Swapping residues in a nanobody against ribosomal RNA methyltransferase J

An arginine on one helix of the target stood out at this site, because the starting nanobody met it with both a charged side chain and its own backbone. The target was ribosomal RNA small subunit methyltransferase J from Gammaproteobacteria. All structures and binding effects described here came from computation, and none was measured.

Target sequence: MTISLPDTLRLEKIDGCLSLYHVDRPQAFINVNFSSPAMQYRRQQAVRQQAVVKAAGKLFLLDNEPPRLIDGTAGLGVDAFLLASAGWHVLMIEQSPVMHALLADGLKRAQQESQTSGDALFTATISRLSLSPCGDSRAALASVDPVSVIYLDPMFPARKKTAQVKKERWLLQQLHDEDAEGVGLLAVAKQRAKKVVVKRPVSAEPLDSVQPSSMLRGKTSRFDIYVGNLTAI

Starting nanobody (VHH) sequence: QVQLQESGGGLVQAGGSLRLSCAASGSIYSFDSMGWYRQAPGKQREFVAISYGGNTNYAGSVKGRFTISRDNAKNTVYLQMNSLEPEDTAVYYCNVVQGVDQYWGQGTQVTVSA

The predicted pose of the binder on its target:
């Protein structure tokens, strides 16, 4: 698949990992590596204490097992990985072709690596992750079967809390086309899940000016929690 | 609480076969994975086989000789061990994963005599 990039960016393998970098800052590359020491540390530390995991809440079923969650704005997959580590079967949706390619590569490598580690918890975590075809997030959400939880972080990638360091934020800003926004995601998500969790900057207005039922407030961000409007199928 | 009941270990001559079973109970959700690990005297526990999702994987040393299978209706995982070698002598442990939790059986001894 050919992916269109600005002339200043490169998308290529570095040490076997599909990576994105700016030609002026080649050392500041990013990739998705679910086996990295940082990701393993996050999975091995009390995962239930992670803010996004607390916001999603205890595992529950909609109809049948497994307990399913959709990450409608997966980005680099950090939050989806934490949610999967907590036991959710997570479908990742990502509309950016570049980010989607990074995710797909990272997930494929993690699937291969899970067999050599002998780590059953890692293997289980990776087995709970899946990635939808690249496409518009609203359209993808409108087409899914209902799930227990939908998680949204509707800010453009450069502002996501899961972006590491200034360098990641700067790189993601180079990808942003200013049309990437979360308008309308909440309404669609509420039709497809019993619970919708939306990550916001602490001072931001609620998504689409819809007041949440409750919230989980952190230092720099909060999670707005909505009750979904599922109808019987 | 999740409980694991292992069976099927024992003494067998080289070239023989054994079938291990591990029945898991005490959970309202299906297990994400069920598998087998082993620990020989003086060695660290090592991976043998795992069943997760619709997939299976084996350690290189047992591939082609051992077969893992599941009966989801009984929440039971099996390890069919063929062409056993003295180097397969170990305590075999059942492992299951659900959510953040990993559970281990007490182990069953497999001894392969020359």
């Amino acid at each position: 698949m050919t992916i269109s990039l600005p002339d200043t960016l490169r998308l290529e393998k570095i040490d076997g990992c599909l990576s994105l970098y700016h030609v002026d800052r080649p050392q500041a590359f990013i990739n998705v590596n679910f086996s990295s020491p940082a990701m393993q540390y996050r999975r091995q530390q009390a995962v239930r204490q992670q803010a996004v995991v607390k916001a999603a809440g205890k595992l529950f079923l909609l109809d049948n097992e497994p307990p399913r969650l959709i990450d409608g704005t997966a980005g680099l997959g950090v939050d989806a990985f934490l949610l999967a580590s907590a036991g959710w079967h997570v479908l990742m949706i990502e509309q950016s072709p570049v980010m989607h390619a990074l995710l797909a590569d990272g997930l494929k490598r993690a699937q291969q690596e899970s067999q050599t580690s002998g780590d059953a918890l890692f293997t289980a975590t990776i087995s709970r992750l899946s990635l939808s075809p690249c496409g518009d997030s609203r359209a993808a959400l409108a087409s899914v079967d209902p799930v227990s939880v939908i998680y949204l972080d509707p800010m453009f990638p450069a502002r996501k809390k899961t972006a590491q360091v200034k360098k990641e934020r700067w790189l993601l800003q180079q990808l942003h086309d200013e049309d990437a926004e979360g308008v309308g995601l909440l309404a669609v998500a509420k039709q497809r899940a019993k619970k919708v969790v939306v990550k916001r900057p602490v001072s931001a207005e609620p998504l689409d000016s819809v007041q949440p039922s409750s919230m989980l407030r952190g230092k720099t961000s909060r999670f707005d929690i909505y009750v979904g409007n599922l109808t019987a199928i | 609480q999740v409980q694991l009941q292992e069976s099927g270990g024992g003494l067998v001559q080289a070239g023989g076969s054994l079938r291990l079973s591990c029945a898991a109970s005490g959970s309202i959700y299906s297990f994400d994975s069920m598998g087998w690990y082993r620990q020989a005297p003086g060695k660290q526990r090592e991976f043998v086989a795992i069943s997760y999702g619709g997939n299976t994987n084996y350690a290189g040393s047992v591939k082609g000789r051992f077969t893992i299978s599941r009966d989801n209706a009984k929440n039971t995982v099996y390890l069919q061990m063929n062409s056993l070698e003295p180097e397969d002598t170990a305590v075999y442990y059942c492992n299951v994963v659900q959510g953040v939790d990993q559970y281990w059986g007490q182990g069953t001894q497999v001894t392969v005599s020359a």

Residues were numbered sequentially along each chain, with no antibody scheme. The arginine, target Arg128, formed a salt bridge with binder Asp32 in CDR1 and a hydrogen bond with the backbone of Gly99 in CDR3. CDR3 also covered the target's Val47, Arg48, Ala86, Ala120 and Leu121, while CDR2 lay against its Gln115, Thr123 and Ser127. Each round changed the binder, beginning from the best design so far, called the working design.

Round 1 tried G99W in CDR3, and predicted binding was far weaker. Gly99 had hydrogen-bonded to target Arg128 through its backbone, but the tryptophan variant could not be placed reliably on the target. Such a close backbone approach may have left no room for an indole ring.

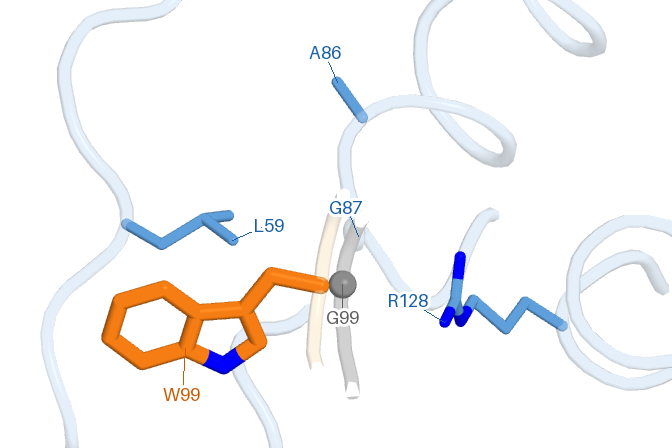
G99W near target Ala86, Gly87 and Arg128, with the old side chain in gray, the new one in orange and target residues in blue. The close-ups each come from a single predicted structure, whose polar contacts are dashed; some don't hold up in repeat predictions, and the text doesn't count them.

Round 2 made the neighboring swap V100T, which left predicted binding about the same. Threonine, shaped much like valine, kept the contacts with target Val47, Arg48 and Ala86 and added a hydrogen bond to Arg48. That bond may only have repaid the cost of taking a hydroxyl out of water. Valine stayed.

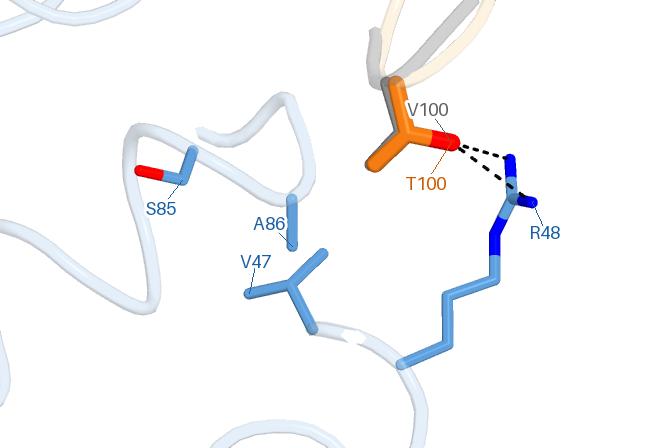
V100T beside target Val47, Arg48 and Ala86.

In round 3, Y52F in CDR2 was predicted to bind far worse. Tyr52 had rested against target Thr123 and Ser127, and without its hydroxyl no dependable complex emerged. Ring packing alone did not explain this, since phenylalanine has the same ring, so a polar group may have mattered here.

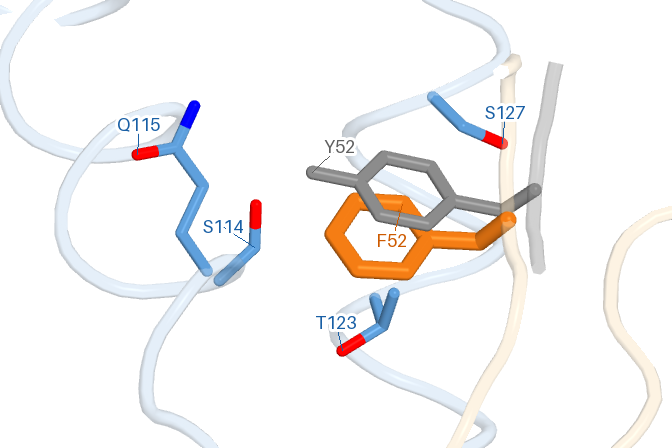
Y52F with target Ser114, Gln115, Thr123 and Ser127.

Round 4 introduced G53S in CDR2, and predicted binding was stronger. Glycine had made no lasting contact, whereas serine formed a hydrogen bond to target Ser127. A small polar side chain apparently reached this partner without crowding the loop. The swap entered the working design.

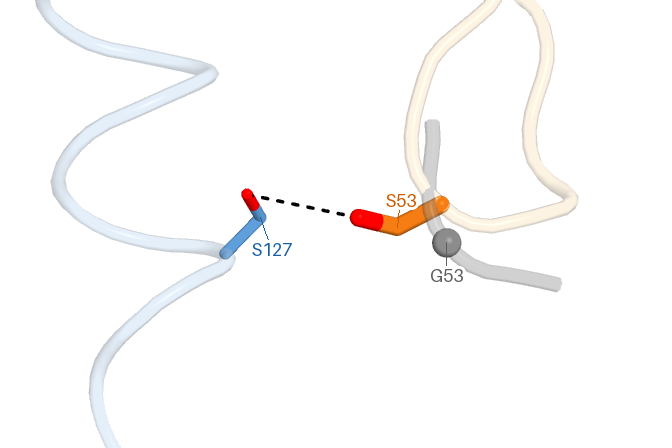
G53S next to target Ser127.

Round 5 tested I28R/Y29A in CDR1, and the pair was predicted to bind far worse. Ile28 had only grazed target Glu65, while Tyr29 had leaned on Leu61 and hydrogen-bonded to the Leu59 backbone. The variant had no trustworthy placement. Losing the aromatic ring was a plausible cause, but its effect could not be separated from that of the new arginine.

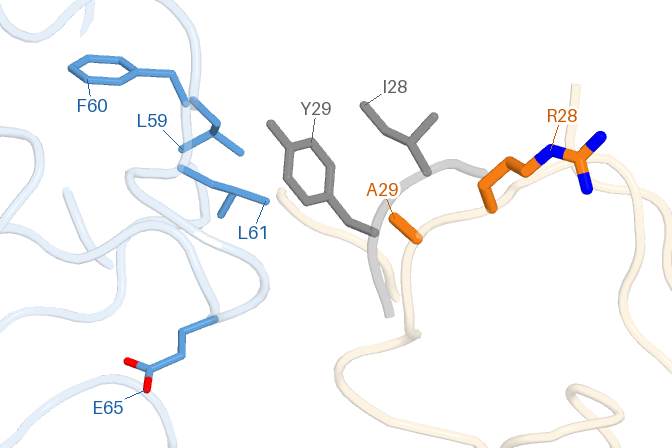
I28R/Y29A near target Leu59, Leu61 and Glu65.

With Y29F/V100F in round 6, the nanobody was predicted to bind better. Phe29 gave up the hydrogen bond to the target backbone and lay against both Leu59 and Leu61. Phe100 covered the same target residues as valine had, Val47, Arg48 and Ala86. Elsewhere, binder Ile50 left target Ala120, and binder Asn57 lost a hydrogen bond to the Gln115 backbone. Better nonpolar packing may have outweighed those losses, though neither swap could be credited alone. Both were carried forward.

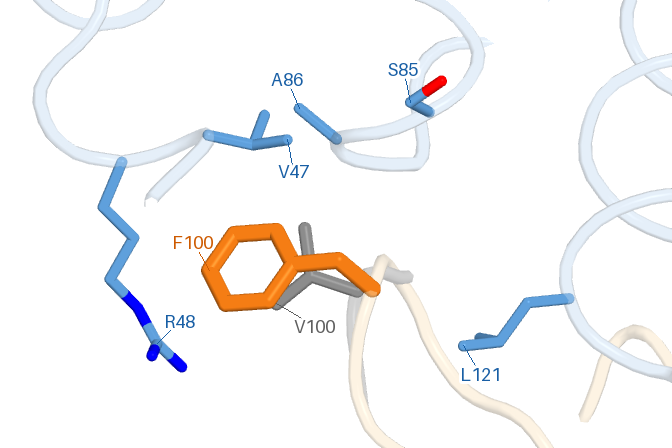
V100F among target Val47, Arg48, Ala86 and Leu121.

Round 7 combined I28K/Q98L/F100P, and predicted binding was stronger. Lys28 in CDR1 and Leu98 in CDR3 made no persistent contact, where their predecessors had brushed target Glu65 and Arg128, respectively. Pro100 still sat against target Val47, Arg48 and Ala86. CDR1 loosened, as Phe29 left target Leu59 and Ser30 lost its hydrogen bonds to Glu65. The contacts therefore did not explain the gain. Proline restricts the backbone and might have steadied CDR3, but it was not tested alone. All three swaps joined the working design.

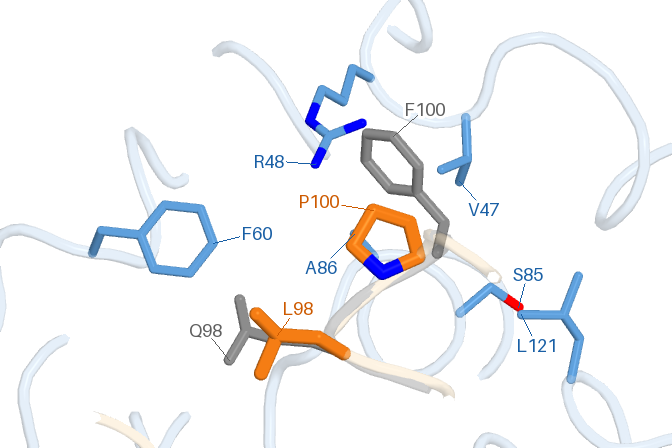
F100P and Q98L with target Val47, Arg48, Phe60 and Ala86.

Round 8 tried Y52N/T56N/N95M, with essentially no change in predicted binding. In the working design, Tyr52 had hydrogen-bonded to the backbone of target Ser114 besides touching Thr123 and Ser127. Asn52 kept the Thr123 contact and bonded to Ser127, while binder Ser53 lost its own bond to that serine. Position 56 in CDR2 stayed off the target, and Met95 in CDR3 settled against Ala120, which asparagine had hardly reached. CDR1 also gained contacts with target Leu59, Pro67 and His89. Gains and losses seemed to cancel, and the swaps were not kept.

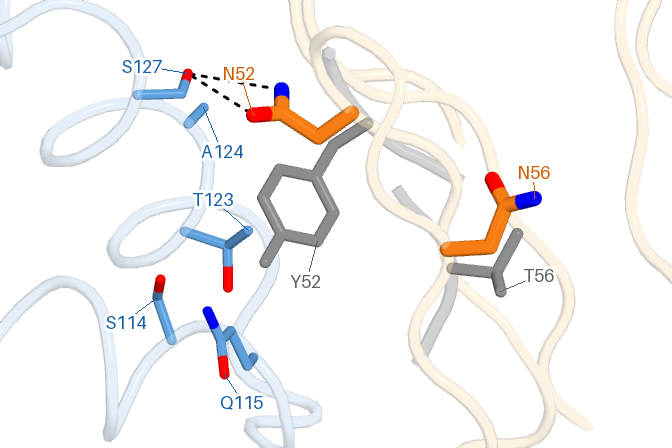
Y52N and T56N with target Ser114, Thr123 and Ser127.

In round 9, D32E/N57H made predicted binding far weaker. Glu32 in CDR1 retained the salt bridge to target Arg128 and added a hydrogen bond to His89, but no longer packed against the arginine. His57 in CDR2 still touched target Gln115, yet lacked the bonds Asn57 had made to the Ser114 and Ser117 backbone. The bond from binder Ser53 to target Ser127 also disappeared. A disturbed CDR2 was a plausible cause, though either swap could have contributed.

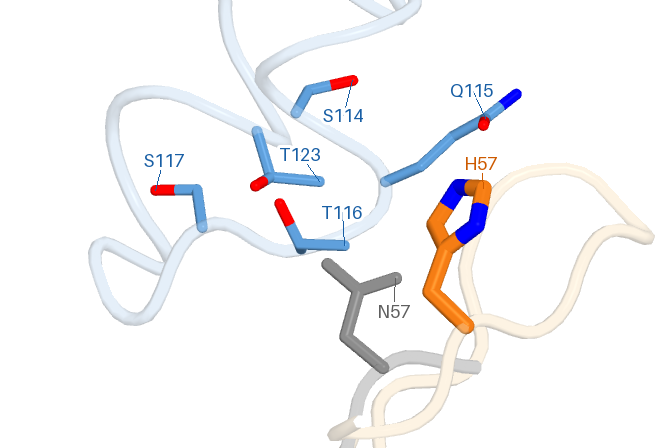
N57H beside target Ser114, Gln115 and Ser117.

Round 10 placed D101Y in CDR3, and the variant was predicted to bind worse. Asp101 had formed a salt bridge with target Arg48. Tyrosine lay against that arginine and hydrogen-bonded to it, but these neutral contacts apparently could not replace the pairing of opposite charges.

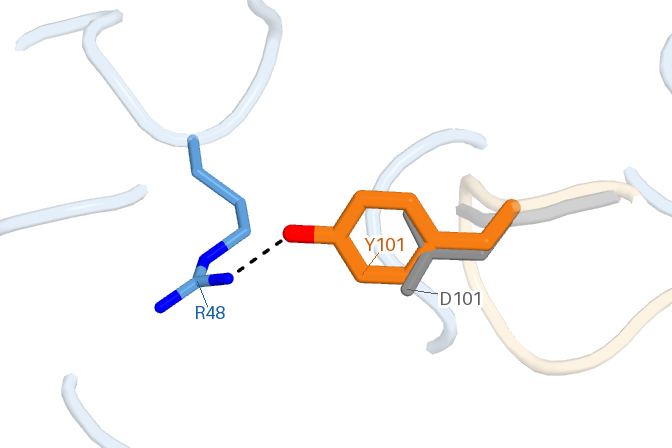
D101Y next to target Arg48.

Round 11 restored three starting residues through F29Y/S53G/P100V, and predicted binding was far weaker. Beforehand, Phe29 had only skimmed target Asn64, Ser53 had bonded to Ser127, and Pro100 had covered Val47, Arg48 and Ala86. Afterward the complex was too uncertain to interpret. The result agreed with the benefit of Ser53 in round 4, without showing how much each reversal cost.

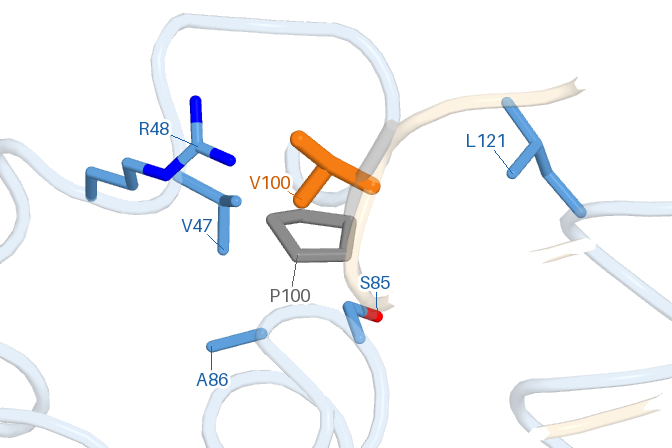
P100V among target Val47, Arg48, Ala86 and Leu121.

In round 12, N57Y alone was predicted to bind far worse. Like histidine, tyrosine kept contact with target Gln115 but lost the backbone bonds to Ser114 and Ser117, and binder Ser53 again lost its bond to Ser127. New packing of binder Ile50 against target Ala120, and of Val97 against Ala124, did not compensate. Both rings seemed too bulky for a place where a compact amide could reach the target's main chain.

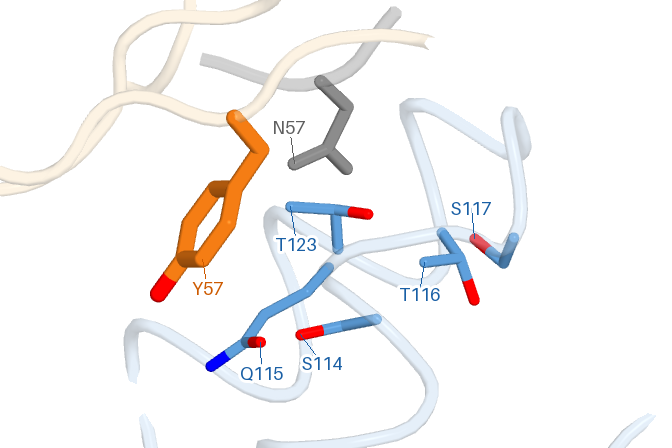
N57Y beside target Ser114, Gln115 and Ser117.

Round 13 tested T56I in CDR2, and predicted binding stayed about level. Neither threonine nor isoleucine held a contact with the target, just as asparagine had not in round 8. The position appeared to tolerate both polar and nonpolar side chains. Thr56 was retained.

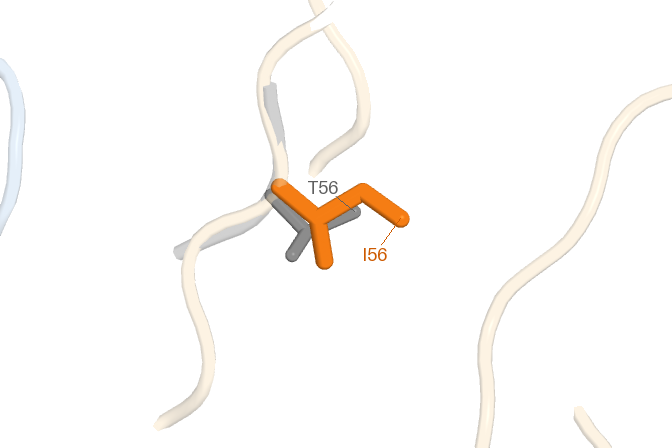
T56I, with no target residue close enough to be drawn.

Round 14 made I50T in CDR2, which was predicted to bind worse. Ile50 had rested on target Thr123, and threonine made no stable contact in its place. The shorter, more polar side chain probably could not supply the nonpolar surface that had met this helix.

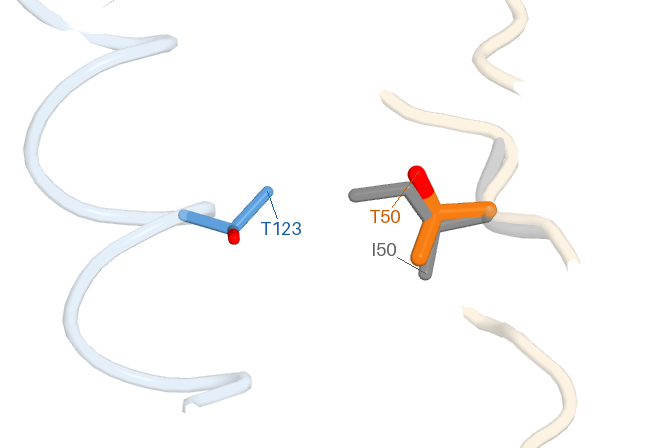
I50T near target Thr123, with the old binder laid onto the new pose.

With D101Q in round 15, predicted binding was weaker. The salt bridge to target Arg48 vanished, and glutamine only brushed Leu121. Binder Ile50 shifted from target Thr123 to Ala120, and binder Val97 gained contact with Ala124. Two very different neutral residues had now fallen short of aspartate, which suggested that its charge mattered.

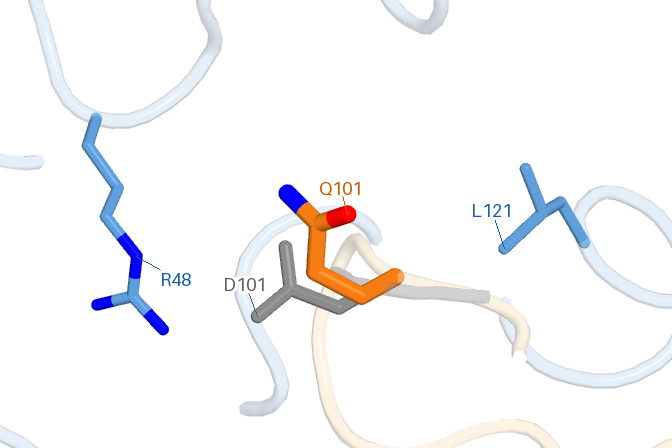
D101Q with target Arg48 and Leu121.

Round 16 paired S53H/G99Y, and the variant was predicted to bind far worse. Ser53 had hydrogen-bonded to target Ser127 and the Gly99 backbone to Arg128, but with rings at both positions no reliable binding arrangement was found. Crowding at position 99 would have matched round 1, although the histidine's share remained unknown.

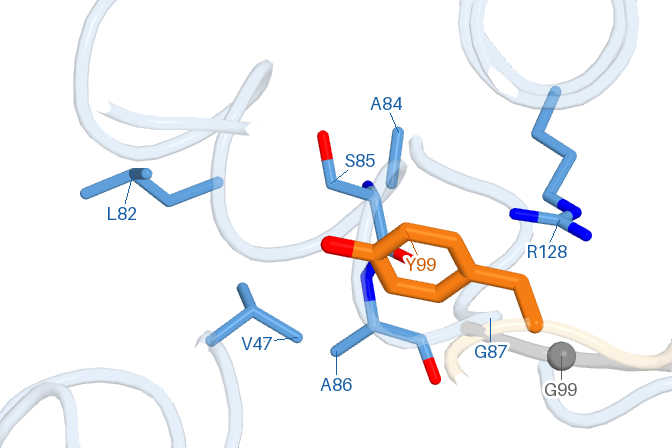
G99Y near target Ala86, Gly87 and Arg128, with the variant laid onto the earlier design's pose.

The best design overall was the one from round 7, which differed from the start by I28K/Y29F/G53S/Q98L/V100P. It was predicted to bind far better than the starting nanobody, and its interface was modelled with confidence.

Final sequence: QVQLQESGGGLVQAGGSLRLSCAASGSKFSFDSMGWYRQAPGKQREFVAISYSGNTNYAGSVKGRFTISRDNAKNTVYLQMNSLEPEDTAVYYCNVVLGPDQYWGQGTQVTVSA

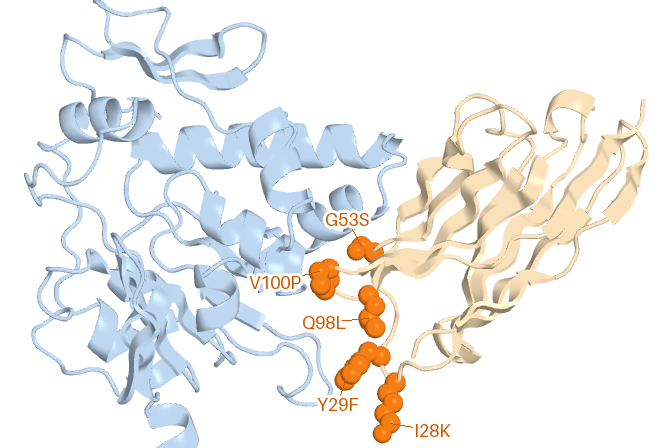
The whole final complex, with the target in pale blue, the binder in pale orange and the side chains that differ from the start as orange spheres.

Taken together, the predictions favored an acidic partner for each target arginine at the site: binder Asp101 for Arg48 and, less directly tested, Asp32 for Arg128. They favored glycine at binder position 99, with its backbone bonded to Arg128. Over target Val47, Arg48 and Ala86, position 100 accepted several shapes, with proline in the best design. Binder Val97 and Gln102 lay on target Leu121, and framework Tyr37 and Phe47 met Gly118, but these four were never varied.

In CDR2, the predictions favored nonpolar Ile50 against target Thr123, a small hydroxyl at position 53 for Ser127, and a compact amide at 57 for the Ser114 and Ser117 backbone. Position 52 seemed to need a side chain able to hydrogen-bond, either tyrosine or, alongside other swaps, asparagine. Binder positions 28, 29, 56 and 98 offered little direct contact in the final complex. The changes to avoid, on these predictions, were rings at 57 or 99, phenylalanine at 52, a shorter polar residue at 50 and loss of the negative charge at 101.